The starting design is a nanobody directed at a bacterial carrier domain-containing protein. Residues are numbered sequentially along each chain, not by an antibody convention.

Target: MSGRDRVEAEVLRVLRAAAPAARAVTPDDRLLEDLGLAPADVTRLAWDIEQALGADIPRDDLASVFTVRALIDLVDQHYDPLTAEPRHGWHM

Starting nanobody: QVQLVESGGGLVQAGGSLRLSCAASGFTSNKYEVYWYRQAPGKEREWVAAIIWSSGSTRYADSVKGRFTISRDNAKNTVYLQMNSLKPEDTAVYYCNVLYYGPGYRSKRYWGQGTQVTVSA

The predicted pose of the binder on its target:
């Protein structure tokens, strides 16, 4: 399983848990406008992703993220599969 | 063959204006997002503004809201950053960046070479 595949799986898990239950998450969905997330929700979801992957996502860059694709790309830029460790190991 | 070319940088006095351009070529679809970033000497690169090409939706960093405007010209495949009320703190190399949509949740990111903006007191 590639590091990109792990990032995609974890970001989608967190988004699907946060999005309205009757709504599929698609790559083009805008986090705020289409999924109905508040900016504070996006910050909380980023923290959850960081703990699950052992990544550190810059908060200034997080503010730029429009879409599900862009979030995945940002997380992938900051995830090192060779050195990252889950901060809650039972999530792995 | 995907290319991003920034232009429009230069030297301007505080309070002045500049318009940056990012011309994109080699893309076969309009499914992408365009970002402007900047990096001042000795500082980390920071996000400035973004636009979703297809819908025209925009967002701005707090430090530039009300002063900068990102826009697009569909006919020219070009994104602009209009920078008004410039401050010495805006001095940086400005980079165009494209997140080009791929299949599923995939994407490719492309960077331009940068254009220097210098704002004198």
């Amino acid at each position: 399983m590639s590091g990109r595949d792990r990032v995609e799986a974890e970001v989608l898990r967190v988004l699907r848990a946060a999005a309205p239950a009757a709504r599929a998450v698609t790559p083009d969905d805008r986090l705020l406008e289409d999924l109905g997330l508040a900016p504070a929700d996006v910050t909380r979801l980023a923290w959850d992703i960081e703990q699950a992957l052992g990544a550190d996502i810059p908060r200034d860059d997080l503010a730029s993220v429009f879409t599900v694709r862009a979030l995945i790309d940002l997380v992938d830029q900051h995830y090192d599969p060779l050195t990252a460790e889950p901060r809650h190991g039972w999530h792995m | 063959q995907v290319q991003l070319v920034e232009s429009g940088g230069g030297l301007v006095q505080a309070g002045g204006s500049l318009r940056l351009s990012c011309a994109a070529s080699g893309f076969t679809s309009n499914k992408y997002e365009v970002y402007w970033y900047r990096q001042a000497p000795g500082k980390e690169r920071e996000w400035v503004a973004a636009i979703i090409w297809s819908s025209g939706s925009t967002r701005y960093a707090d430090s530039v809201k009300g002063r900068f405007t990102i826009s697009r010209d569909n006919a020219k495949n070009t994104v602009y950053l209009q920078m008004n009320s410039l401050k010495p703190e805006d001095t940086a190399v400005y980079y165009c960046n494209v997140l080009y949509y791929g299949p599923g949740y995939r994407s490719k990111r492309y960077w331009g070479q940068g254009t220097q903006v210098t704002v004198s007191a």

The nanobody's CDR2 lies against target loop residues R30 and F66, while CDR1 and the framework meet A63, S64 and T67. CDR3 runs past the target's helical R69, A70 and D73, and sets its Y105 among target L12, T26, P27, V68 and I72. All structures and effects on binding described here are computed, not measured. Mutations are always in the nanobody, and each variant is compared with the template, the best design so far.

The first variant carries I52L and Y105F, and is predicted to perform better against the target than the starting design. In CDR2, L52 keeps the contacts with target R30 and F66 and adds T67. F105 gives up a hydrogen bond to the target's V25 backbone but retains its largely nonpolar surroundings and also touches E8. Either change could be responsible, and both enter the template.

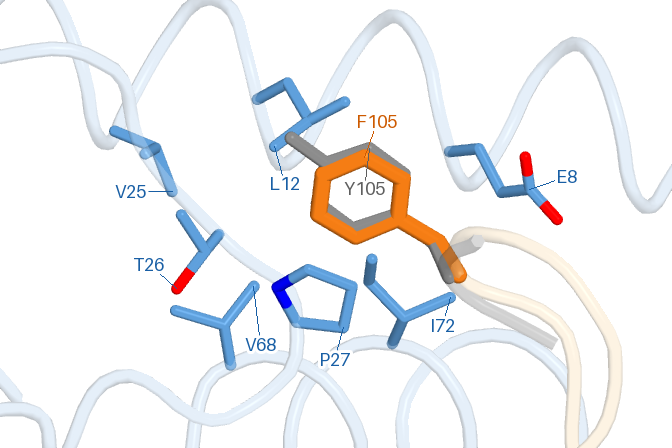
Y105F, with the old side chain gray, the new one orange, and target residues including L12, V25, P27 and I72 blue. Only one of the repeated predictions is pictured each time, with dashes for its possible hydrogen bonds; a bond that most other predictions lack is treated as absent in the text.

The predicted affinity conferred by L52I with R106Y trails that of the template. Isoleucine loses the contact with target T67. In CDR3, tyrosine trades salt bridges to target D5 and E8 for a hydrogen bond to D5 and packing against R4. The two effects cannot be separated, and neither mutation is kept.

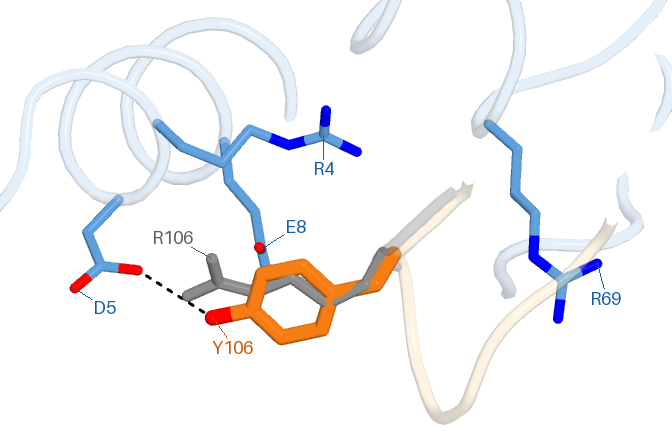
R106Y with target R4, D5, E8 and R69.

Combining G102L with R106N in CDR3 improves predicted affinity. Both positions keep their backbone hydrogen bonds to target R69, and leucine adds no contact. Asparagine gives up the salt bridges to target D5 and E8 but also removes a positive charge from beside R4. Relief of that repulsion may help, or leucine may restrain the loop, though the salt bridges appear dispensable in either case. Both mutations are carried forward.

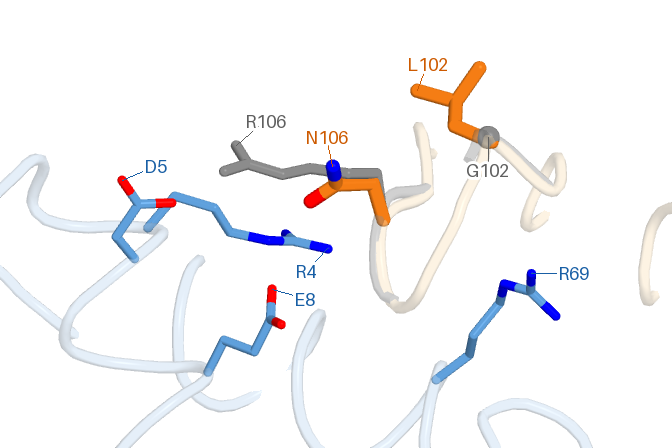
R106N and G102L with target R4, D5, E8 and R69.

Against the target, the S57D form is predicted to outperform the template. This CDR2 serine's hydrogen bond to target R30 becomes a salt bridge, and the aspartate also rests against F66. Nearby, nanobody K31 pairs with target D28. The charge pairing plausibly outweighs the aspartate's closeness to the target's acidic E33, and D57 joins the template.

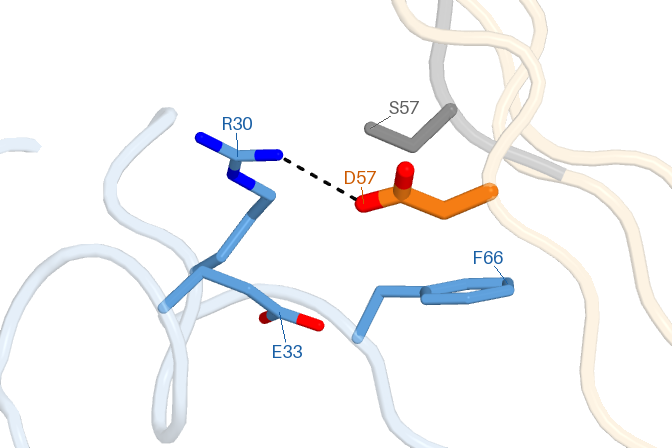
S57D with target R30, E33 and F66.

With D57G and N106F, computed affinity falls below the template's. Glycine makes no lasting contact, forfeiting the salt bridge to target R30 and the packing against F66. Phenylalanine lies against target R4 but cannot make the hydrogen bond that N106 forms with it in the current template. Either loss could matter, and the variant is set aside.

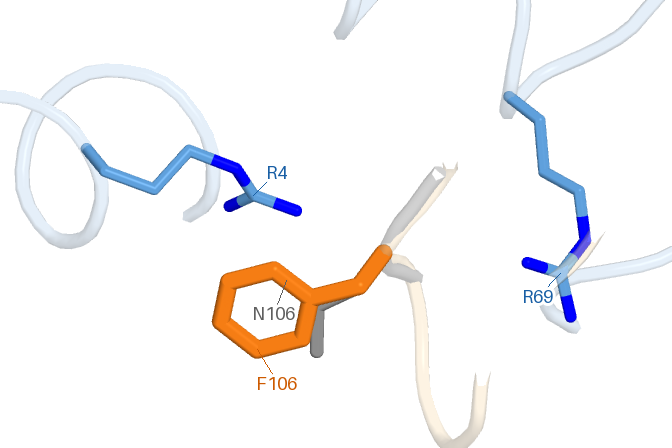
N106F with target R4 and R69.

L52G alone weakens predicted affinity. Leucine lies against target R30 and F66, whereas glycine only grazes F66. A new hydrogen bond from nanobody Y101 to target T67 does not make up the difference. Position 52 seems to need a side chain to fill this space, and leucine stays.

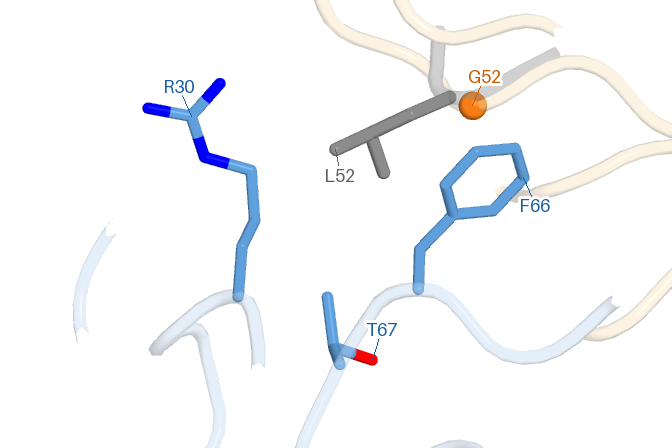
L52G with target R30, F66 and T67.

The form bearing K31I and F105Y is expected to perform about on a par with the template. In CDR1, isoleucine loses the salt bridge to target D28. Tyrosine keeps all the contacts of phenylalanine and restores the hydrogen bond to the target's V25 backbone. Either both changes matter little or they offset each other. The template is unchanged.

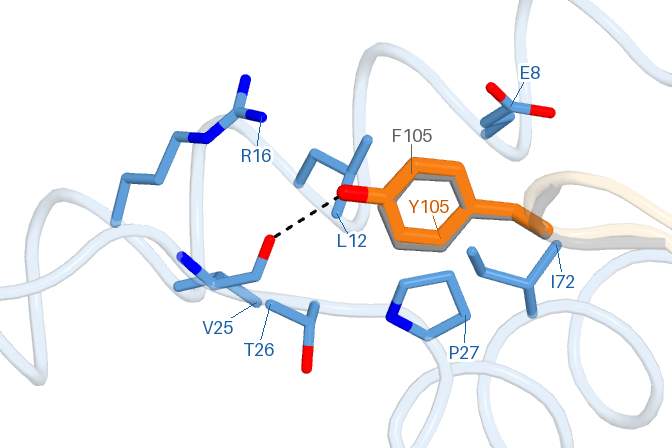
F105Y with target residues including L12, V25, P27 and I72.

Modelled affinity for D57K with L102Y lies far below the template's. The variant cannot be placed on the target reliably, so its contacts are unknown. Lysine would put a positive charge where aspartate pairs with target R30, a likely source of repulsion, but the bulkier residue at 102 may also contribute. Both are discarded.

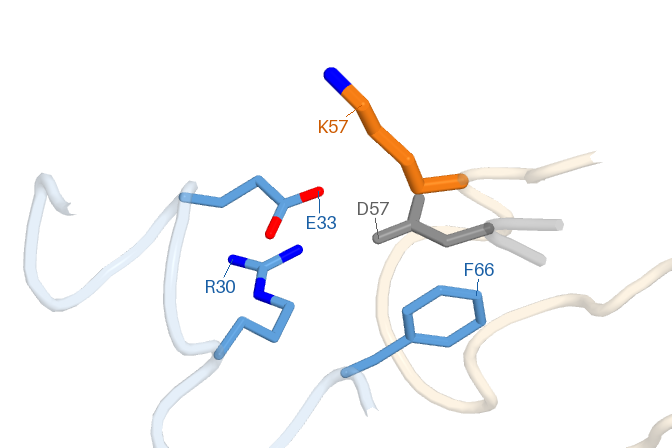
D57K with target R30, E33 and F66.

Introducing R59N and F105L sharply weakens predicted affinity. In CDR2, the long arginine hydrogen-bonds to the backbone of target A63 and V65, while asparagine retains only the contact with F66. Leucine at 105 loses target T26 and V68. Shortening both side chains probably loosens two separate parts of the interface, and neither change is adopted.

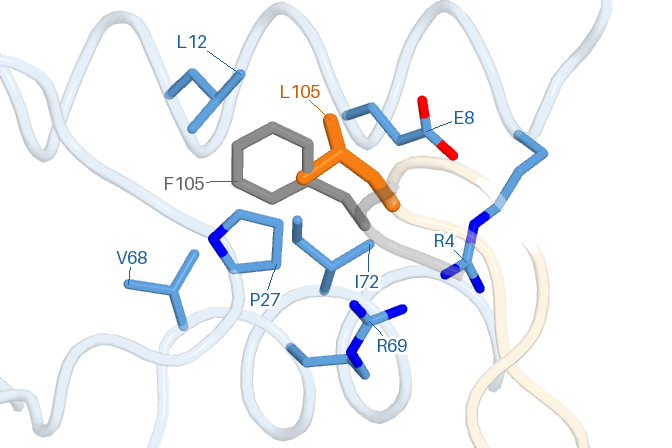
F105L with target residues including L12, P27, V68 and I72.

The T58S and S107R variant is predicted to perform far worse than the template, and it yields no dependable binding geometry. In the template, CDR2's T58 only brushes target F66, while CDR3's S107 sits against target R69. An arginine there could bring both crowding and like-charge repulsion, although a role for T58S is not excluded. The template stands.

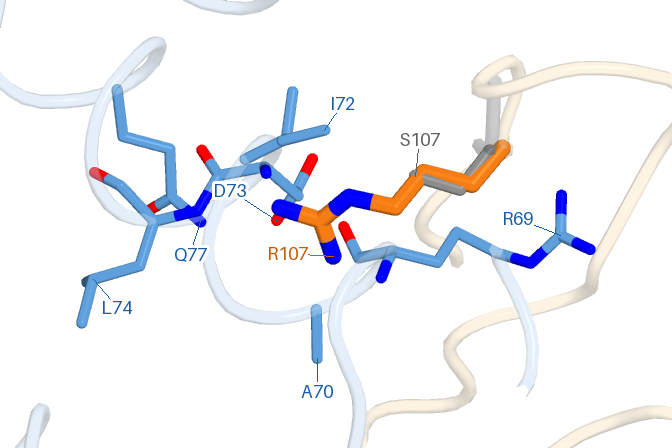
S107R, with the variant laid onto the earlier design's pose, near target residues including R69, I72 and D73.

The affinity computed for L99K with F105W trails the template's by a wide margin. In CDR3, L99 fits against target A70 and D73, and lysine scarcely meets either, despite the opposite charge of D73. Tryptophan keeps most contacts at 105, exchanging target E8 for V25, while nanobody R59 and N106 lose hydrogen bonds. Poorer packing at 99 or an oversized ring may be unsettling the fit. Neither is retained.

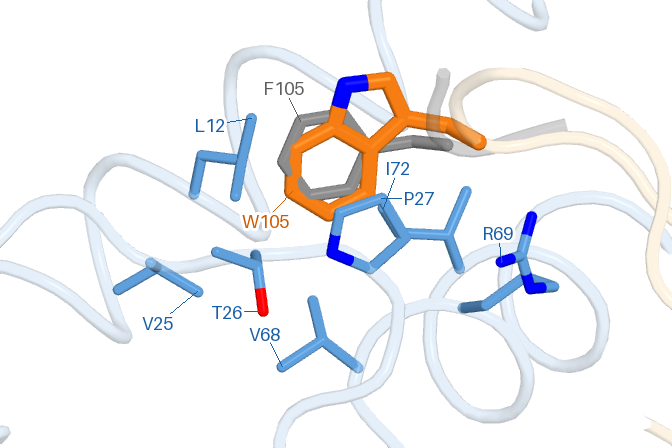
F105W with target residues including L12, V25, V68 and I72.

Pairing S55D with R59V in CDR2 lowers predicted affinity. Aspartate turns a glancing contact with target R30 into a salt bridge. Valine still touches target F66 but cannot hydrogen-bond to the backbone of A63 and V65, and nanobody K31 loses its pairing with target D28. The added salt bridge apparently cannot offset these losses, so the template is kept.

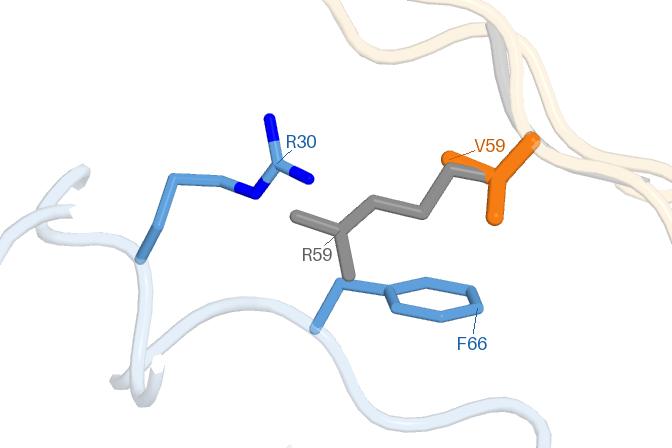
R59V, with the old binder laid onto the new pose, beside target R30 and F66.

The K31N and L52I form is expected to bind less well than the template. Asparagine loses the salt bridge to target D28, while isoleucine touches R30 and F66 just as leucine does. Since an earlier variant lost that bridge without a net cost, and both returns to isoleucine fare worse, the shape of leucine may be what matters. The contacts do not settle this, and both mutations are dropped.

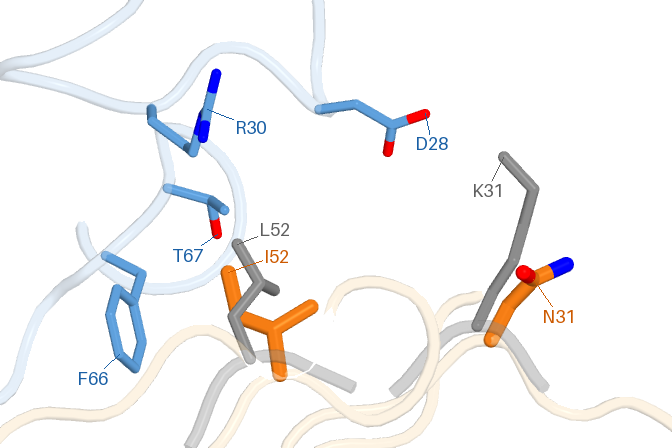
L52I and K31N with target D28, R30, F66 and T67.

With G104E, predicted affinity roughly equals the template's. This CDR3 position hydrogen-bonds to target R69 through its backbone, which glutamate does equally well without adding a contact. That probably explains the tolerance, and glycine remains.

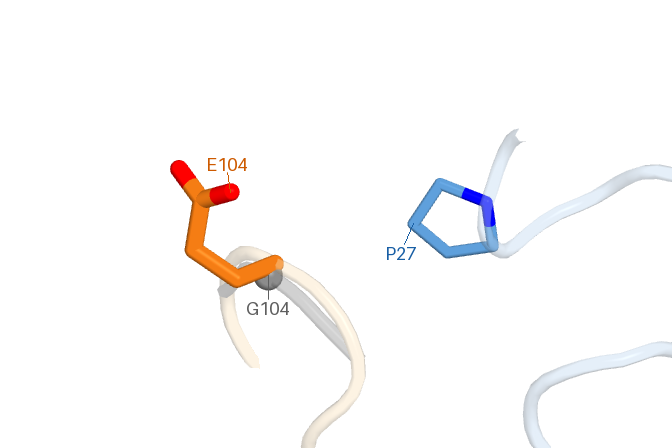
G104E with target P27.

Together, S107Y and R109H greatly reduce predicted affinity, and the model finds no trustworthy placement for the variant. Tyrosine would add bulk where serine meets target R69. Histidine, shorter than arginine and mostly uncharged, is unlikely to preserve the salt bridge from this CDR3 position to target D73. Either could be the cause, and neither is carried forward.

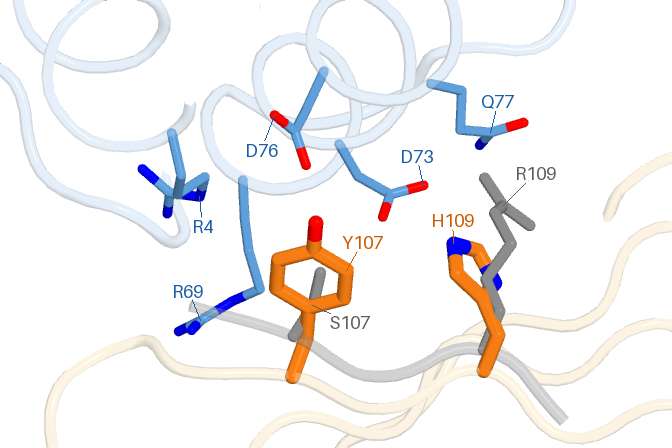
S107Y and R109H, with the variant laid onto the earlier design's pose, near target residues including R69 and D73.

Against the target, the F105I form is predicted to perform worse than the template. Isoleucine keeps target E8, L12, P27 and I72 but, like leucine, misses T26 and V68. Nanobody N106 also loses its hydrogen bond to target R4. As the only mutation here, it suggests that a branched aliphatic side chain fills this site less well than the flat phenyl ring, which is retained.

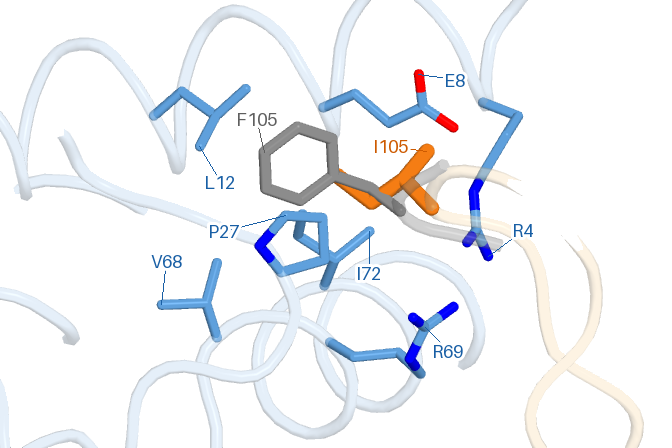
F105I with target residues including L12, P27, V68 and I72.

The best design overall therefore carries I52L, S57D, G102L, Y105F and R106N. It is predicted to bind far better than the starting nanobody, with a confidently modelled interface.

Final nanobody: QVQLVESGGGLVQAGGSLRLSCAASGFTSNKYEVYWYRQAPGKEREWVAAILWSSGDTRYADSVKGRFTISRDNAKNTVYLQMNSLKPEDTAVYYCNVLYYLPGFNSKRYWGQGTQVTVSA

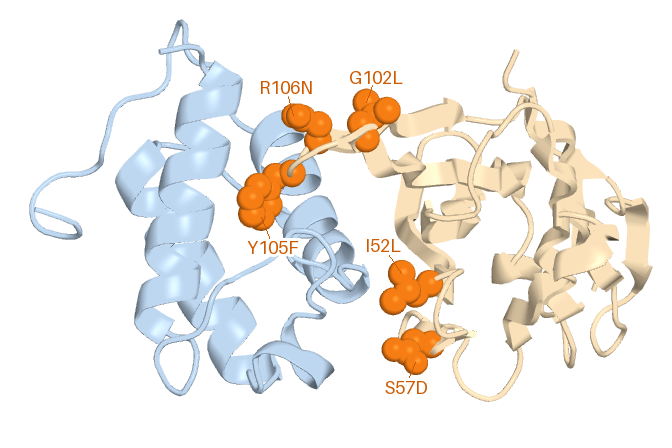
The final complex, with the target pale blue, the nanobody pale orange, and side chains that differ from the start as orange spheres.

The predictions favor a binder that holds two regions of this target. Around target R30 and F66, they favor leucine at nanobody position 52, aspartate at 57 to pair with R30, and arginine at 59 to reach the backbone of A63 and V65. At the site formed by target L12, T26, P27, V68 and I72, they favor phenylalanine at 105, with tyrosine apparently tolerated. Along the target's R69 to D73 helix, the preferred design has leucine at 99, a small serine at 107, arginine at 109, and backbone hydrogen bonds to R69 from L102, G104 and N106. That neutral asparagine also suits the target's R4.

The clearest things to avoid are removing the side chain at 52 and replacing the ring at 105 with a branched aliphatic group. Glycine or lysine at 57, shorter residues at 59 or 109, lysine at 99, tryptophan at 105, aromatics at 106 and bulk at 107 are also disfavored, though only on the evidence of paired mutations.